# An antibody Fv against a Psychroflexus HIRAN domain-containing protein

The starting design was an antibody Fv that lay against a HIRAN domain-containing protein from Psychroflexus, using all three heavy-chain loops together with CDR-L1 and CDR-L3. All structures, and all verdicts on whether a mutation altered binding, were computed rather than measured.

Target sequence: MNSSCTAISPNASTMKTVTYEICDPSLFNQAASSINTKHQLHFSAALIKSDQSDYFTQHQTQPRMGSFVSLIYHNNHIKVVNETNTCLGYLPEKFLYLKDYLKLKIEFVGMITYQNNNDLMVDIMPL

Starting design: VH: EVQLQQSGAEVVRSGASVKLSCTASGFDLATYLIHWVKQRPEKGLEWIGWILAGVDTYYVPKFQGKATMTADTSSNTAYLQLSSLTSEDTAVYYCNALVKISDITYDYWGQGTLVTVSA VL: DIVMTQSQKFMSTSVGDRVSITCKASQNVSYLLAWYQQKPGQSPKLMIYSASSRQTGVPDRFTGSGSGTDFTLTISNMQSEDLADYFCQQLASYPRTFGAGTKLELK

Numbering is sequential along each chain. The prefixes H: and L: mark the binder's heavy and light chains, and unprefixed residues belong to the target.

H:Leu33, H:Trp50 and H:Leu52 covered a hydrophobic patch comprising Leu41, Tyr101, Ile106 and Pro126. Beside it, H:Asp56 hydrogen-bonded to the Leu41 backbone and H:Tyr58 leaned on His42. In CDR-H3, H:Lys100 and H:Asp103 formed salt bridges with Glu107 and Lys105, respectively. The light chain gathered L:Ser30, L:Leu32 and L:Ala92 around Phe68, while L:Tyr94 and L:Arg96 hydrogen-bonded to the Pro126 backbone.

## CDR-H2 and the light-chain loops

In round 1, L:Leu32 to Phe with L:Tyr94 to Phe rendered the binder less potent in the prediction. L:Phe32 rested on Val109 instead of Phe68. L:Phe94 stayed against His42 and Met125 but, lacking a hydroxyl, lost the hydrogen bond to Pro126. Either change could have been responsible.

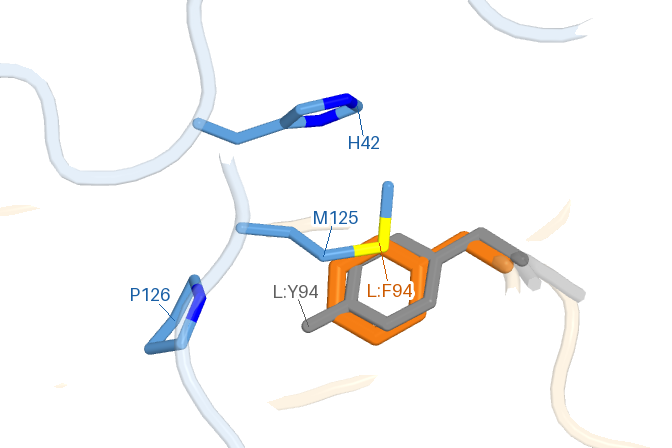
L:Tyr94 to Phe, with the old side chain in gray, the new in orange, and target His42, Met125 and Pro126 in blue. Throughout, dashed lines are the polar contacts of just the one model drawn; only those that persist from model to model count as bonds in the text.

When H:Leu52 to Gly, H:Asp56 to Ser and L:Val29 to Leu were introduced in round 2, the modelled complex was far weaker. No reliable pose emerged, so only the old contacts offered clues. Glycine removed a side chain spanning Leu41, Tyr101 and Ile106, and serine may have been too short to reach the Leu41 backbone.

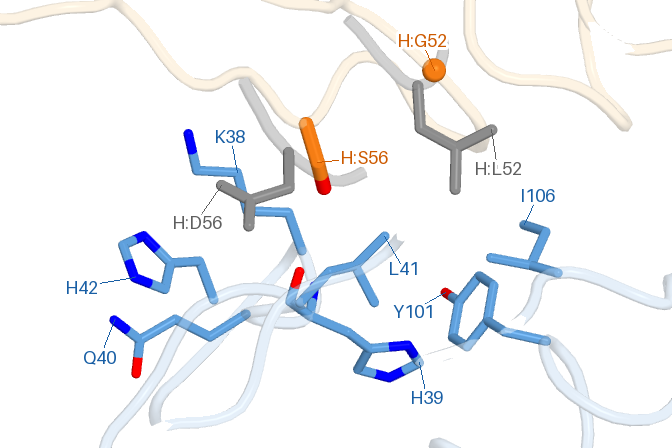
H:Asp56 to Ser and H:Leu52 to Gly, laid onto the template's pose near His39, Leu41, Tyr101 and Ile106.

Per the model, H:Asp56 to Ser with L:Tyr31 to Arg, in round 3, probably impaired recognition of the target. L:Arg31 gained a salt bridge to Glu83, but H:Ser56 only grazed His39 and Leu41 and made no hydrogen bond. The pose shifted, and H:Asp103 parted from Lys105. The new charge pair apparently could not offset these losses.

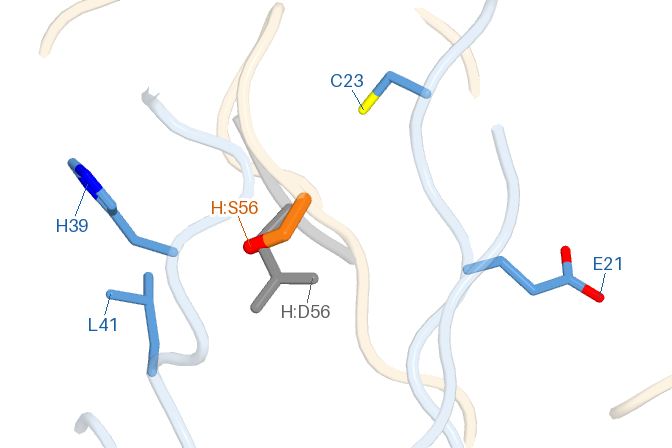
H:Asp56 to Ser beside His39 and Leu41.

Round 4 combined H:Leu33 to Asn, H:Asp56 to Tyr and L:Ala92 to Met, which left predicted binding much less potent. The variant could not be placed with confidence. Plausibly, polar asparagine suited the nonpolar ring of Pro126 poorly, or the larger side chains crowded Leu41 and Phe68.

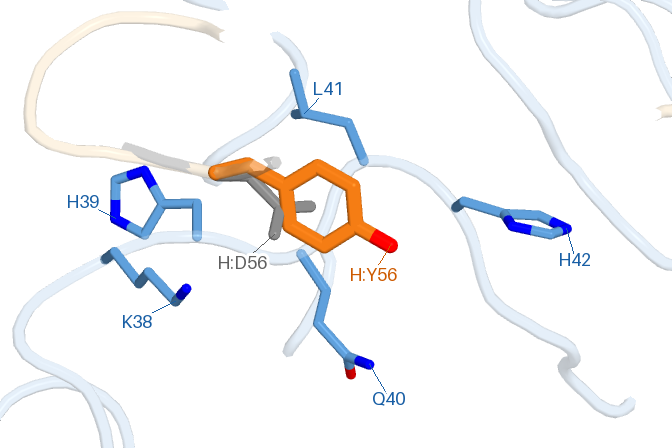
H:Asp56 to Tyr, laid onto the template's pose beside the stretch from Lys38 to His42.

With H:Gly54 to Pro, L:Asn28 to Glu, L:Leu91 to Phe and L:Ala92 to Val in round 5, the computed complex was far weaker, and its geometry uncertain. Proline may have distorted CDR-H2, or the bulkier CDR-L3 residues may have fitted badly against Leu127 and Phe68. The starting design remained the template, the best design so far on which each round was built.

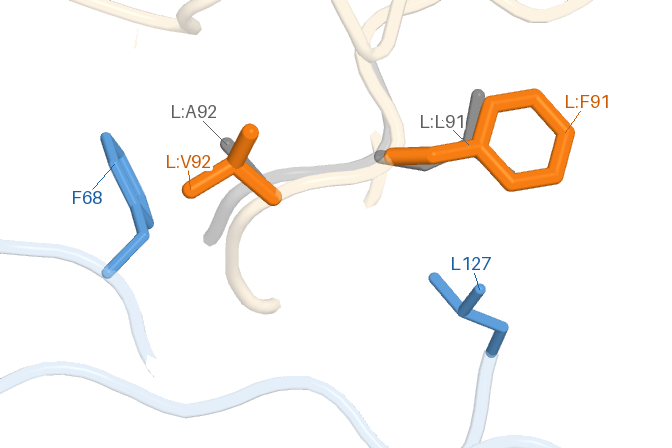
L:Ala92 to Val and L:Leu91 to Phe, laid onto the template's pose near Phe68 and Leu127.

## CDR-H1 and CDR-H3

According to the model, H:Tyr32 to Phe with H:Leu33 to Phe, in round 6, probably enhanced recognition. Neither residue at H:32 held a lasting contact. H:Phe33, however, reached Leu41 and Ile106 as well as Pro126, suggesting that its ring filled the hydrophobic patch more fully. As the pose adjusted, H:Gly54 and H:Val55 formed backbone hydrogen bonds with Lys38 and His39, although H:Leu52 drew back from Leu41 and Tyr101. Both mutations entered the template.

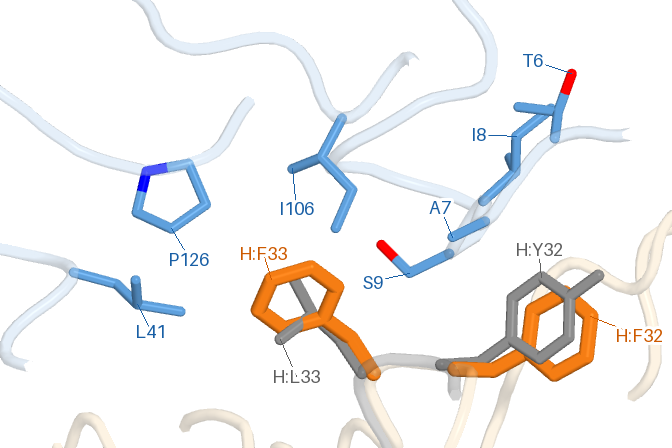
H:Leu33 to Phe and H:Tyr32 to Phe, shown with Leu41, Ile106 and Pro126.

In round 7, H:Thr31 to Leu and H:Ser102 to Asp rendered the binder neither more nor less potent in the calculation. H:Leu31 settled on Ala32, whereas threonine had brushed Ile35, and H:Asp102, like serine, found no stable partner. The small hydrophobic contact seemed to add little, and neither mutation was kept.

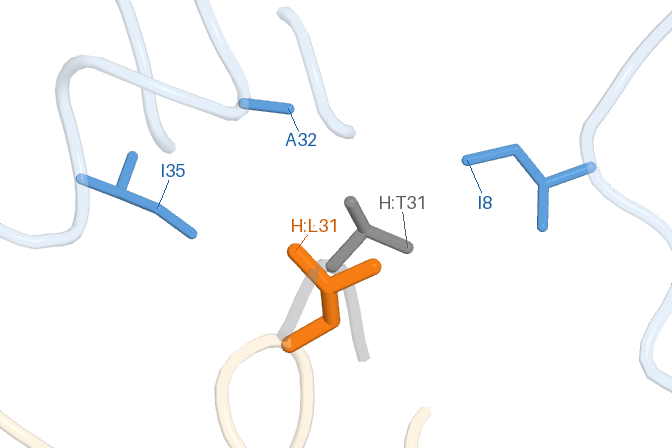
H:Thr31 to Leu near Ile8, Ala32 and Ile35.

When round 8 introduced H:Asp103 to Gln and L:Ala92 to Trp, the predicted complex was much weaker. H:Asp103 had no persistent contact in this template, and glutamine gained none. L:Trp92 kept Phe68 and reached Met111, but the binder shifted, separating L:Ser30 from Phe68 and L:Leu32 from Leu127. The large indole probably displaced its neighbours.

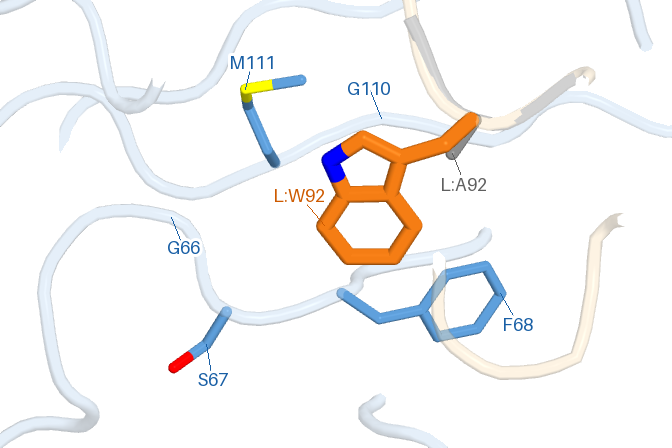
L:Ala92 to Trp beside Phe68 and Met111.

Per the model, the round 9 combination of H:Ala30 to Lys, H:Leu52 to Phe, H:Ser102 to Asp and H:Asp107 to Ser probably enhanced recognition. H:Lys30 hydrogen-bonded to Asn36 and the Ile35 backbone, which alanine's methyl could not do, and the larger H:Phe52 restored packing against Leu41 and Tyr101. Position H:107 remained out of steady contact.

In the shifted pose, H:Asp102 made backbone hydrogen bonds with Lys105 and Glu107, and the H:Lys100 backbone paired with that of Glu107. Since the same aspartate had been idle in round 7, its role apparently depended on its surroundings. All four mutations were carried forward.

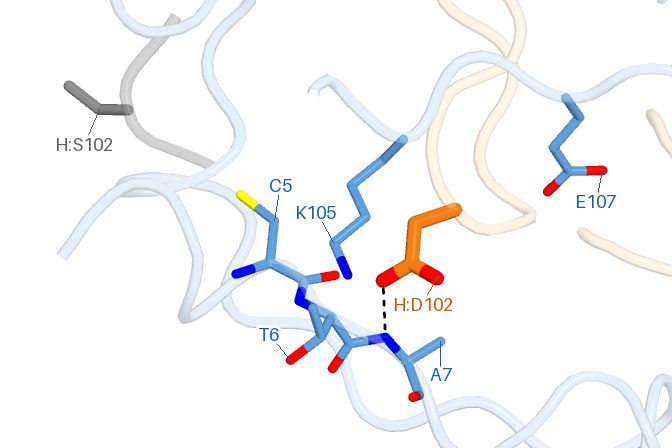
H:Ser102 to Asp with Lys105 and Glu107.

## The surfaces around His42, Glu107 and Pro126

In round 10, H:Asp56 to Asn, H:Tyr58 to Gln and L:Leu32 to Arg made the binder far less potent as modelled. H:Asn56 bonded to the backbone of His39 instead of Leu41, and L:Arg32 lay on Val109 instead of Leu127. H:Gln58 added a hydrogen bond to His42, but H:Thr31 lost Asn29 and Ala32. The new polar contacts seemingly were poor substitutes for the earlier fit.

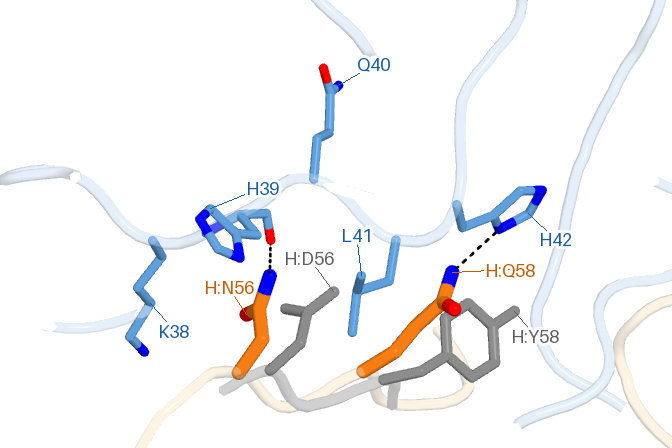
H:Asp56 to Asn and H:Tyr58 to Gln along Lys38, His39, Leu41 and His42.

Once H:Tyr58 to Pro and H:Ile101 to Tyr were introduced in round 11, the computed complex was far weaker. H:Pro58 still touched His42, and H:Tyr101 exchanged Phe28 for Leu104 while keeping Lys105. However, H:Trp50 and H:Val55 came away from Leu41, and the backbone bond to His39 broke. Proline may have disturbed the strand supporting CDR-H2.

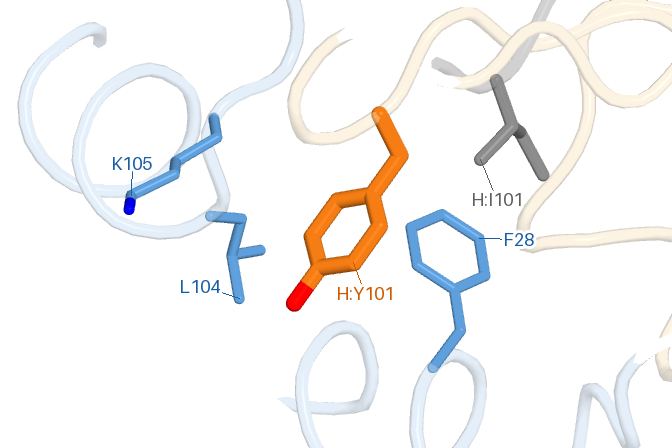
H:Ile101 to Tyr among Phe28, Leu104 and Lys105.

Round 12 brought H:Phe32 to Ser, H:Gly54 to Gln, L:Ser93 to Glu and L:Tyr94 to Trp, which by the model's account probably impaired recognition severely. The first three positions had little or no contact before or after. L:Trp94 retained Met125 but gave up His42 and the Pro126 hydrogen bond, while H:Trp50 moved from Leu41 to His42. Tryptophan thus appeared unable to reproduce tyrosine's dual role.

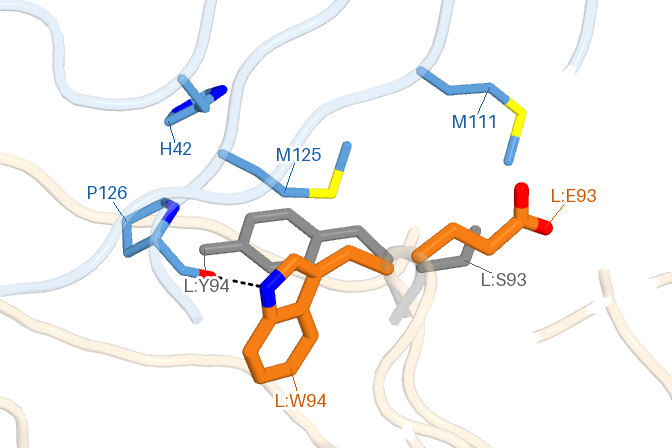
L:Tyr94 to Trp and L:Ser93 to Glu with His42, Met111, Met125 and Pro126.

In round 13, H:Phe33 to Asn, H:Tyr106 to Ile and L:Tyr94 to Leu rendered predicted binding far less potent. No trustworthy pose was obtained. H:Tyr106 had not engaged the target, so the likelier cause was removal of the two aromatic residues that met Pro126.

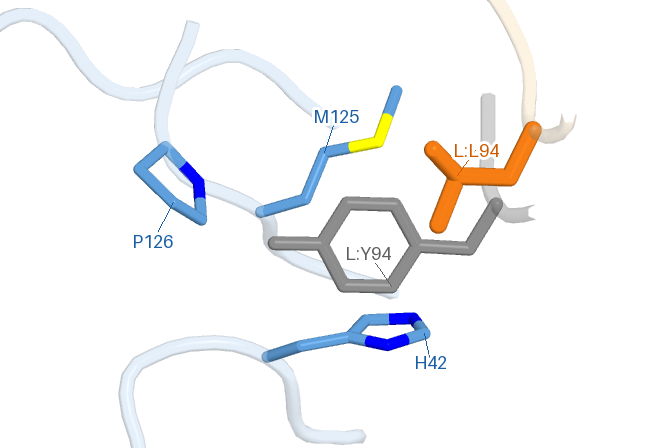
L:Tyr94 to Leu near His42, Met125 and Pro126.

When H:Gly26 to Tyr, H:Phe33 to Tyr, H:Gly54 to Lys and L:Asn28 to Pro were introduced in round 14, the modelled complex was much weaker. H:Tyr33 kept Pro126, reached Ile106 and hydrogen-bonded to the Leu127 backbone, but left Leu41, and H:Thr31 lost Asn29 and Ala32. The other mutated positions at most skimmed the target, so the contacts did not clearly explain so large a drop. Replacing two glycines may have strained the loops.

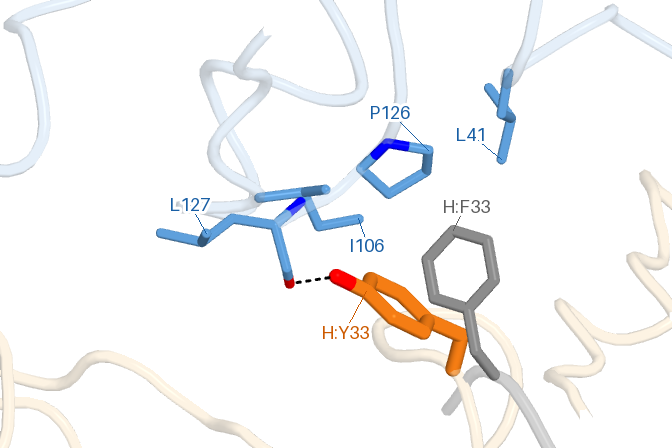
H:Phe33 to Tyr among Leu41, Ile106, Pro126 and Leu127.

Per the model, H:Lys100 to Ala, H:Asp103 to Gly and L:Ser53 to Thr, in round 15, probably enhanced recognition. H:Ala100 preserved lysine's backbone bond to Glu107 and its packing against Glu107 and Leu127. H:Gly103 kept a backbone bond to Glu107 while removing a nearby negative charge, plausibly relieving repulsion. Position L:53 stayed clear of the target. L:Leu32 regained Phe68, although H:Thr31 lost its bond to Asn29 and its contact with Ala32. All three mutations were retained.

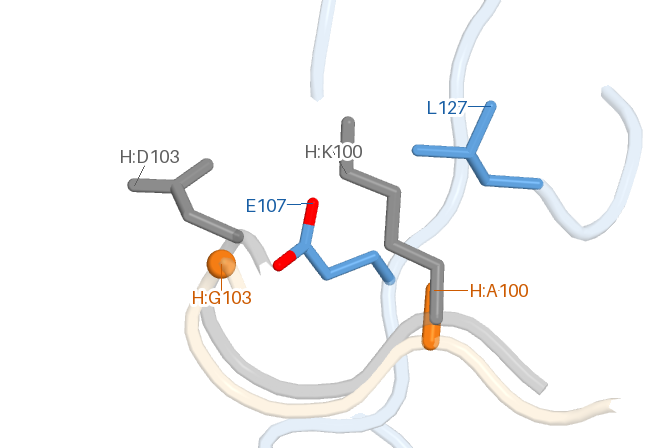
H:Lys100 to Ala and H:Asp103 to Gly beside Glu107 and Leu127.

## The interface as a whole

The best design combined the mutations of rounds 6, 9 and 15 and was predicted to bind far better than the start, in a confidently modelled pose.

Final design: VH: EVQLQQSGAEVVRSGASVKLSCTASGFDLKTFFIHWVKQRPEKGLEWIGWIFAGVDTYYVPKFQGKATMTADTSSNTAYLQLSSLTSEDTAVYYCNALVAIDGITYSYWGQGTLVTVSA VL: DIVMTQSQKFMSTSVGDRVSITCKASQNVSYLLAWYQQKPGQSPKLMIYSASTRQTGVPDRFTGSGSGTDFTLTISNMQSEDLADYFCQQLASYPRTFGAGTKLELK

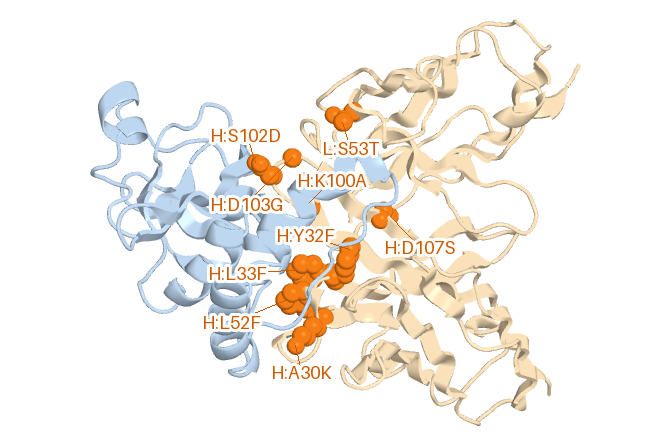
The final complex, with the target pale blue, the binder pale orange and side chains differing from the start as orange spheres.

Because mutations always came in groups, the preferences at single positions remained inferences. The predictions favored aromatic cover for Leu41, Tyr101 and Pro126, supplied by H:Phe33, H:Trp50 and H:Phe52. They also favored H:Asp56 at the Leu41 backbone, H:Tyr58 on His42, and L:Tyr94 packing against His42 and Met125 while joining L:Arg96 in bonding to Pro126. Along Lys105 and Glu107, the preferred CDR-H3 relied on backbone hydrogen bonds, with small residues at H:100 and H:103 flanking H:Ile101 and H:Asp102. Phe68 was best served by L:Ser30, L:Leu32 and L:Ala92.

The same predictions argued against enlarging L:Ala92, replacing H:Gly54, H:Asp56 or L:Tyr94, putting a polar group at H:33, or leaving an acidic side chain at H:103 close to the target's Glu107.